A binder at this site has to cover aromatic and aliphatic side chains, pair with exposed backbone, and accommodate the charged residues around them, all with one small surface. The target is a bacterial protein containing a DNA primase/polymerase bifunctional N-terminal domain, and the binder is a 69-residue minibinder. All structures here are predictions, and every change in binding is a computer's assessment of them rather than a measurement.

Target sequence: MDKKAWLDELYYKLGKQQYDFRVCGLKKQSDGEVISTRWRKYSEVCFPLEPWESKRIDWINNREVLPCEIVIDLEEKEGIGEIVERLRGWGVKFYIFETGSRGYHIHIFFKRTLNSHEKLKIIRTLGADEQKAHDGSLIALENTPHWKTGKIKEEIKWIYPINQ

Starting binder: MIFTYSSPSLRVEQSEDGDSLLIYDKEDGDKLIKTYNLKDDPNADVLAASSRYMIMKDDKGRKIVFEFL

Computed backbone of the complex, before any changes:
């Protein structure tokens, strides 16, 4: 799925047009300093775009976490097996991405906005690190080259065999 | 204090004796789709979970319903 298609899915399907989330572009300069574009709303920069205008969003590589979304940030060496096993054991729907930097993001989407206490309760119950909870913060945009490494943040469609 | 919850897609009711949660599918004729026993683990934080919902207790023992996309 390309960047534009994913941004549209975030807005229309996953956010149900309720959340005009912001996007930005991060860039590492030659001296190592990280600079950011201004944060712009999805509706201001992504919708509507004609097919020939796709380059107008090439600068976007970060987005806000949705109010109806929990994102769990896991470092590469931490592994993801325990959290995935718990989610699968409950039957909860989730998405897992390799971030393109180091580690993984697990995304869970809800039918409503969650407040910070609700998000923390779910994160704690999953056994995840509370300090890696993203609540209104920026994350690397899915299906997009990571601003530090150039590696695409890609979904992992298979972690464990279903019938083990 | 009998818990109830209703959204456009889901209805959750605690049984009269307080021992069970009853889950109804409002998108399929309000059919009962699942019953959970609350007495099996009275200290459990997660009371019910599926691909469509999760029901938990908060720090004050109140029930919270989450619905997944």
């Amino acid at each position: 799925m390309d960047k534009k298609a994913w941004l549209d899915e975030l807005y229309y399907k996953l956010g149900k047009q309720q959340y005009d989330f912001r996007v930005c572009g991060l860039k590492k300069q030659s001296d190592g300093e990280v600079i950011s574009t201004r944060w712009r709303k999805y509706s201001e920069v992504c919708f509507p775009l004609e097919p020939w205008e796709s380059k107008r969003i090439d600068w976007i590589n970060n987005r806000e976490v949705l109010p109806c979304e929990i994102v769990i940030d896991l470092e590469e060496k931490e592994g993801i097996g325990e959290i995935v096993e718990r989610l699968r054991g409950w039957g909860v729907k989730f998405y897992i991405f390799e971030t393109g930097s180091r580690g993984y993001h697990i995304h869970i989407f809800f039918k409503r906005t969650l407040n910070s206490h609700e998000k923390l309760k779910i994160i704690r119950t999953l056994g995840a690190d509370e300090q890696k909870a993203h609540d209104g913060s920026l994350i690397a945009l899915e299906n997009t080259p990571h601003w530090k490494t150039g590696k695409i943040k890609e979904e992992i469609k298979w972690i464990y065999p279903i019938n083990q | 204090m009998i818990f109830t919850y209703s959204s456009p897609s889901l209805r959750v009711e605690q049984s009269e004796d307080g021992d069970s949660l009853l889950i109804y599918d409002k998108e399929d004729g309000d059919k009962l789709i699942k019953t959970y026993n609350l007495k099996d683990d009275p200290n459990a934080d997660v009371l019910a979970a599926s691909s469509r919902y999760m029901i938990m207790k908060d720090d004050k023992g109140r029930k919270i319903v989450f619905e997944f996309l």

The binder's strand 5 lies against the target's W90, strand 6 faces a helix bearing K121, I122 and T125, and strand 7 and the tail run alongside target residues 108 to 112. Each variant is made from and compared with the reference, the best design so far, which is initially the starting binder. Mutations always name binder residues.

The first variant, S50V with L69M, is predicted to bind far more weakly. In the reference, binder S50 forms a backbone hydrogen bond with target W90, while L69 rests on L14, F109, F110 and K111 and pairs with the backbone of F109. The variant has no reliable modelled position on the target, so neither mutation can be singled out.

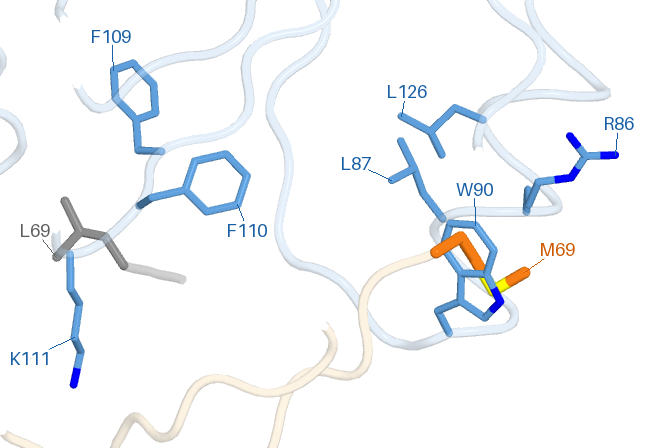
L69M is overlaid on the reference pose near target F109, F110 and K111, with the old side chain gray, the new one orange and target residues blue. These views use one predicted model apiece and draw its polar contacts as dashes; the text goes by what most predictions agree on, which may be fewer bonds.

K57E with E67D is expected to hurt badly. Binder K57 only grazes target K121, but E67 lies against K111, joining it through both a backbone hydrogen bond and a salt bridge. Aspartate keeps the charge on a shorter arm, which may fit that lysine less well, though the predicted complex is too uncertain to tell.

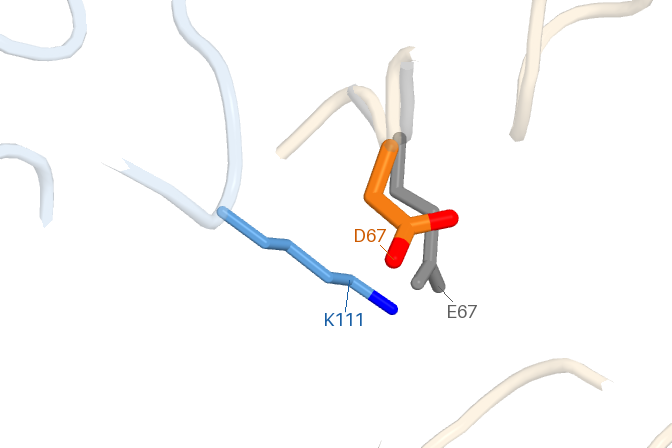
E67D is shown with target K111.

Combining D45V and D59Y gives a much poorer predicted binder. Binder D45 forms a salt bridge with target K121, and D59 sits at the fringe of K121 and R124. No dependable complex emerges, and stripping acidic groups from beside this positive patch is a plausible reason.

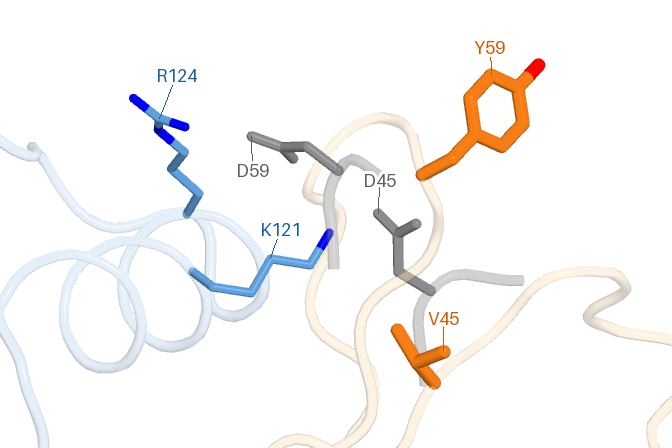
D45V and D59Y are overlaid on the reference pose beside target K121 and R124.

S51D and F68Y together are predicted to diminish binding sharply, leaving the binder's placement unresolved. Binder S51 makes a backbone hydrogen bond with target G91, and F68 nestles among V92, I108 and F110. Tyrosine's hydroxyl could be costly in such nonpolar surroundings, as could a new charge next to the backbone pairing.

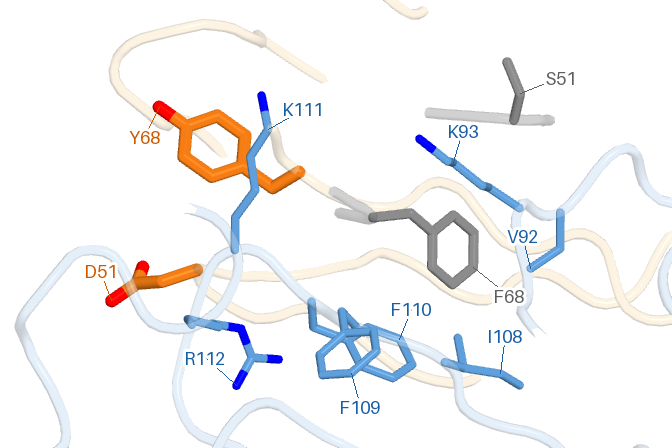
F68Y and S51D are overlaid on the reference pose near target V92, I108 and F110.

A49L with S50G is predicted to be very harmful. Both binder positions meet target W90, A49 by packing and S50 through its backbone. Leucine may crowd the tryptophan and glycine may loosen the strand, but there is no trustworthy structure against which to check either idea.

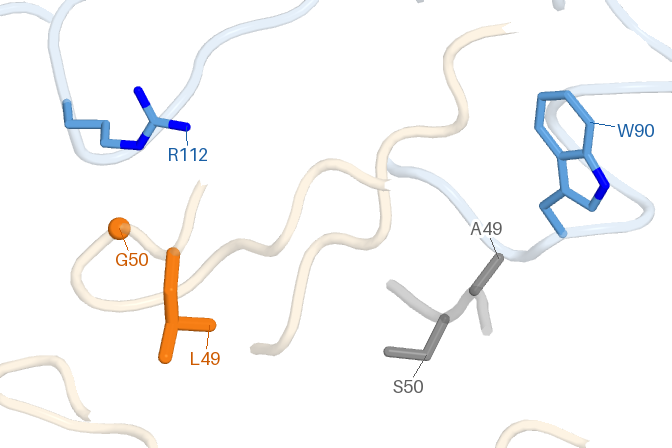
A49L and S50G are overlaid on the reference pose with target W90 and R112.

The variant carrying M54L and L69M is predicted to bind more tightly, and it becomes the reference. Binder L54 covers target W90 and I122 as methionine did, with a less flexible side chain. M69 keeps leucine's contacts and also reaches K16. Elsewhere, binder F66 gains contact with R112 and F68 with W90, while the salt bridge between E67 and target K111 disappears.

Broader packing may outweigh that lost charge pair, although the credit cannot be divided between the mutations. Since L69M also appeared in the first variant, the setback there probably arose from S50V or from that particular combination.

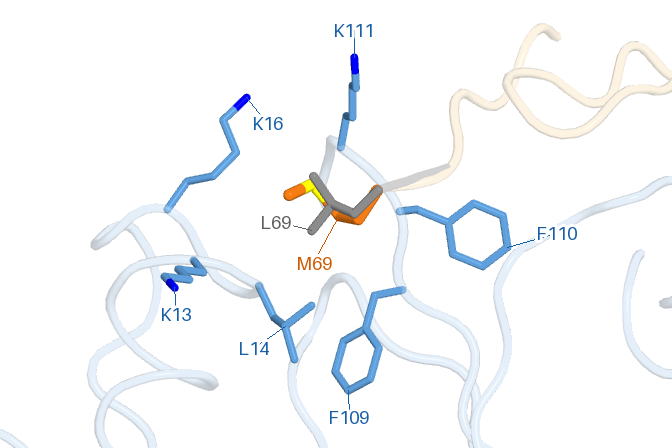
L69M is shown among target L14, K16, F109, F110 and K111.

With M56Y and M69P, predicted binding is far weaker and no clear docking arrangement remains. Binder M56 lies on target K121 and T125, where a rigid ring may fit poorly. Proline lacks an amide hydrogen and constrains the chain, so it could disturb the pairing of position 69 with target F109, besides giving up methionine's reach.

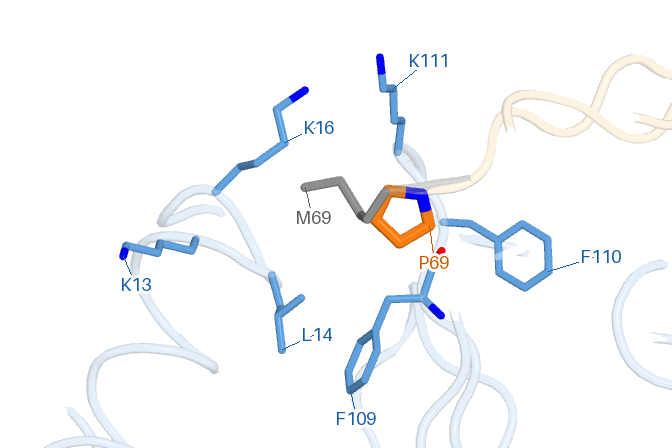
M69P is overlaid on the reference pose near target L14, K16 and F109.

L54Y plus E67A is expected to hurt considerably. Tyrosine may be too bulky for the space that binder L54 fills against target W90 and I122. Alanine could keep the backbone bond to target K111 but offers little side chain to lay against it. Both explanations are tentative, as the model cannot settle on a complex.

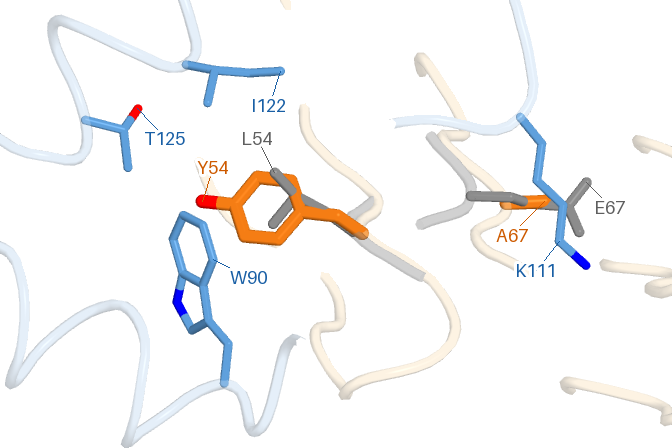
L54Y and E67A are overlaid on the reference pose with target W90, K111 and I122.

Pairing L54M with K57W yields a poorer predicted binder. The restored methionine still touches target W90 and I122, and binder W57 skims K121 just as lysine did. Binder D45 loses its packing on K121, and S51 shifts its backbone bond from W90 to G91, no longer packing on the glycine. Meanwhile, binder V46 gains contact with W90 and M69 a hydrogen bond to K93. These mixed changes do not clearly explain the decline, which fits a preference for leucine at 54 without proving it.

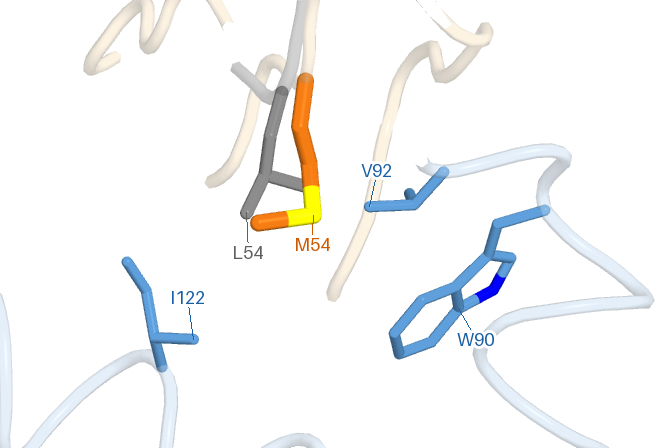
L54M is shown with target W90, V92 and I122.

S50D with F68R is predicted to bind much more weakly, with no convincing fit to the target. Binder S50 has only glancing contact with target W90 and V92 in this reference, whereas F68 is surrounded by W90, V92, I108 and F110. Arginine would bring a charge into that hydrophobic cluster, a likely penalty.

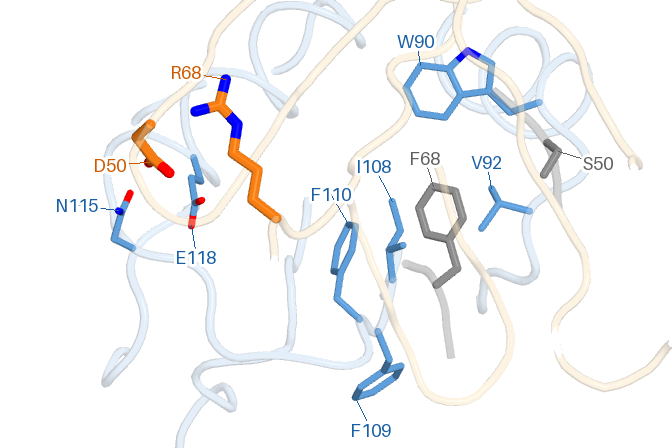
F68R and S50D are overlaid on the reference pose near target W90, V92, I108 and F110.

A steep drop in predicted binding follows E67G with F68M. Glycine removes the side chain lying along target K111 and may make the binder's strand floppier. Methionine is nonpolar but lacks the flat ring that F68 presents to target W90 and F110. The variant's position is uncertain, so hydrophobicity alone may not suffice at 68, or glycine may be responsible.

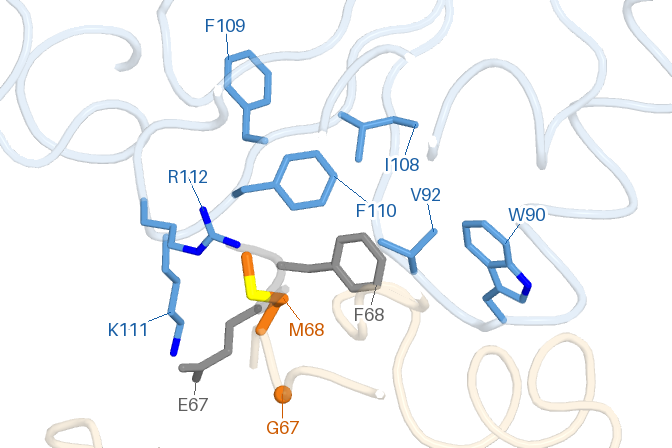
F68M and E67G are overlaid on the reference pose near target W90, F110 and K111.

S50Q and F66K are predicted to be strongly harmful together, and the binder finds no well-defined seat. Binder F66 spans target F110, R112, L114, E118 and I122. Lysine might pair with E118, but would sacrifice the ring's broad packing and approach the positive R112. Glutamine also adds bulk near target W90.

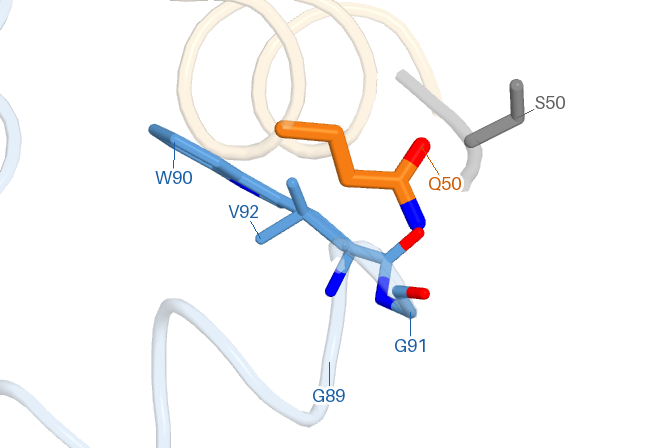
S50Q is overlaid on the reference pose beside target W90, G91 and V92.

A49S with L54K makes a far poorer predicted binder. Binder A49 and L54 both offer nonpolar surface to target W90, and L54 also covers I122. Replacing that surface with a hydroxyl and a charge probably makes it harder to bury, though the modelled complex is too doubtful to confirm this.

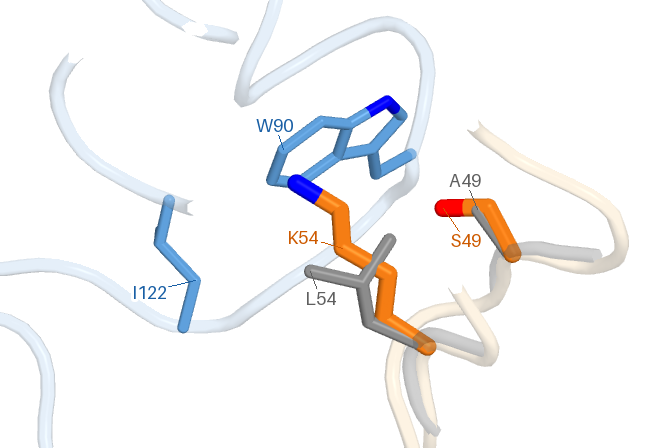
L54K and A49S are overlaid on the reference pose with target W90 and I122.

E67F with M69L is expected to diminish binding greatly, and no credible interface is obtained. Leucine at 69 was compatible with the starting complex, although it did not reach target K16. Suspicion therefore leans toward phenylalanine, which replaces a flexible acid beside target K111 with a bulky, uncharged ring.

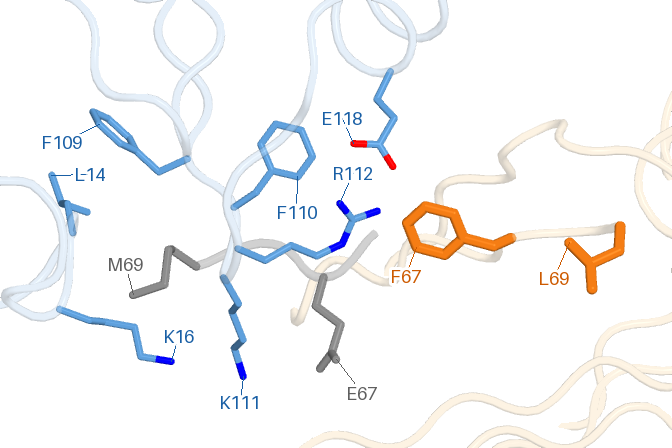
M69L and E67F are overlaid on the reference pose near target L14, K16 and K111.

The S50F and F66M variant is predicted to bind far more weakly. It adds a large ring at the edge of target W90 and V92 while removing the one that rests on F110, L114 and I122. Crowding at 50 or thinner packing at 66 could account for its lack of a reliable binding mode.

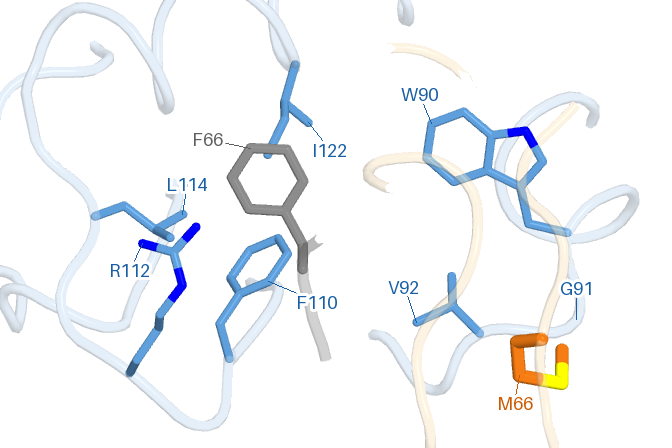
F66M is overlaid on the reference pose near target F110, L114 and I122.

K57R with F66D is expected to do serious harm, again leaving the complex ill-defined. Arginine conserves the charge of a binder residue that hardly meets target K121. Aspartate is the likelier cause, since it withdraws the ring from target F110, L114 and I122 and puts a negative charge near E118.

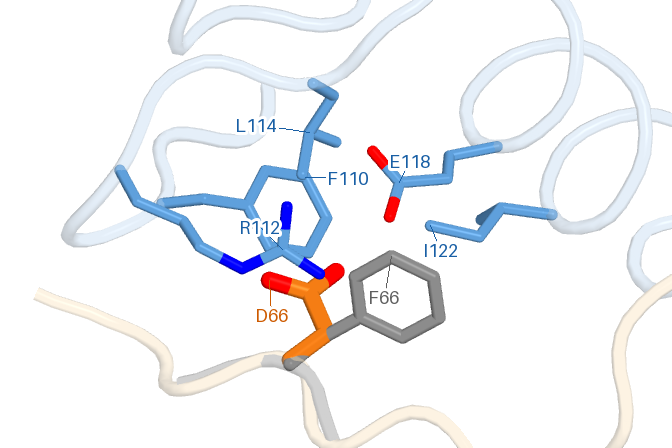
F66D is overlaid on the reference pose among target F110, R112, L114, E118 and I122.

M56Q with F66Y is predicted to boost binding, and this variant becomes the reference. Binder Q56 still lies against target K121 and now forms a hydrogen bond with T125, where methionine only packed. Y66 retains phenylalanine's contacts with F110, R112, L114, E118 and I122, with no hydrogen bond evident for its hydroxyl. Binder D45 stops packing on K121 but keeps its salt bridge. A polar partner for the threonine, with the aromatic ring preserved, plausibly explains the gain, though neither mutation is tested alone.

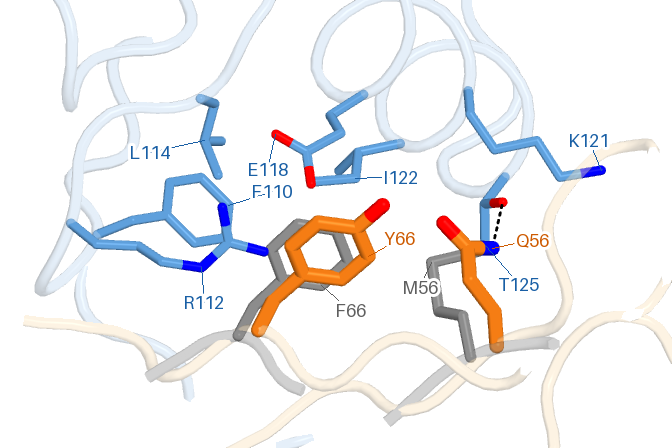
F66Y and M56Q are shown with target F110, R112, L114, E118, K121, I122 and T125.

This last reference is the best design overall. It carries M54L, M56Q, F66Y and L69M, has a confidently modelled interface, and is predicted to bind far more tightly than the starting binder.

Final binder: MIFTYSSPSLRVEQSEDGDSLLIYDKEDGDKLIKTYNLKDDPNADVLAASSRYLIQKDDKGRKIVYEFM

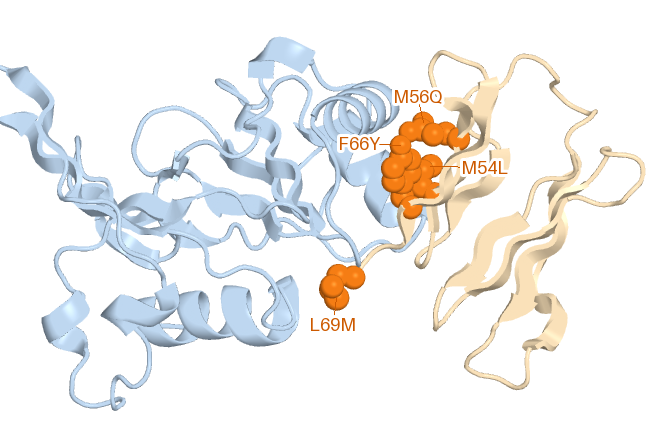
The final complex shows the target in pale blue and the binder in pale orange, with side chains that differ from the start as orange spheres.

For this target, the predictions favor a hydrophobic center held in register by backbone hydrogen bonds, from binder S51 to target W90, E67 to K111 and M69 to F109. That center is best served by phenylalanine at 68 against W90, V92, I108 and F110, an aromatic ring at 66 over F110, L114 and I122, a small alanine at 49 and leucine at 54 on W90, and methionine at 69 reaching L14 and K16. Around it, they favor polar partners: binder D45 for target K121, Q56 for T125, D59 for H117, and S9 and E67 for K111.

Because mutations come in pairs, the cautions are provisional. The predictions argue against charges at 54, 66 or 68, losing the rings at 66 or 68, added bulk at 49 or 54, proline at 69, and replacing S50 or the acids at 45, 59 and 67. They favor modest changes that preserve packing and backbone pairing while extending a contact or supplying a hydrogen bond.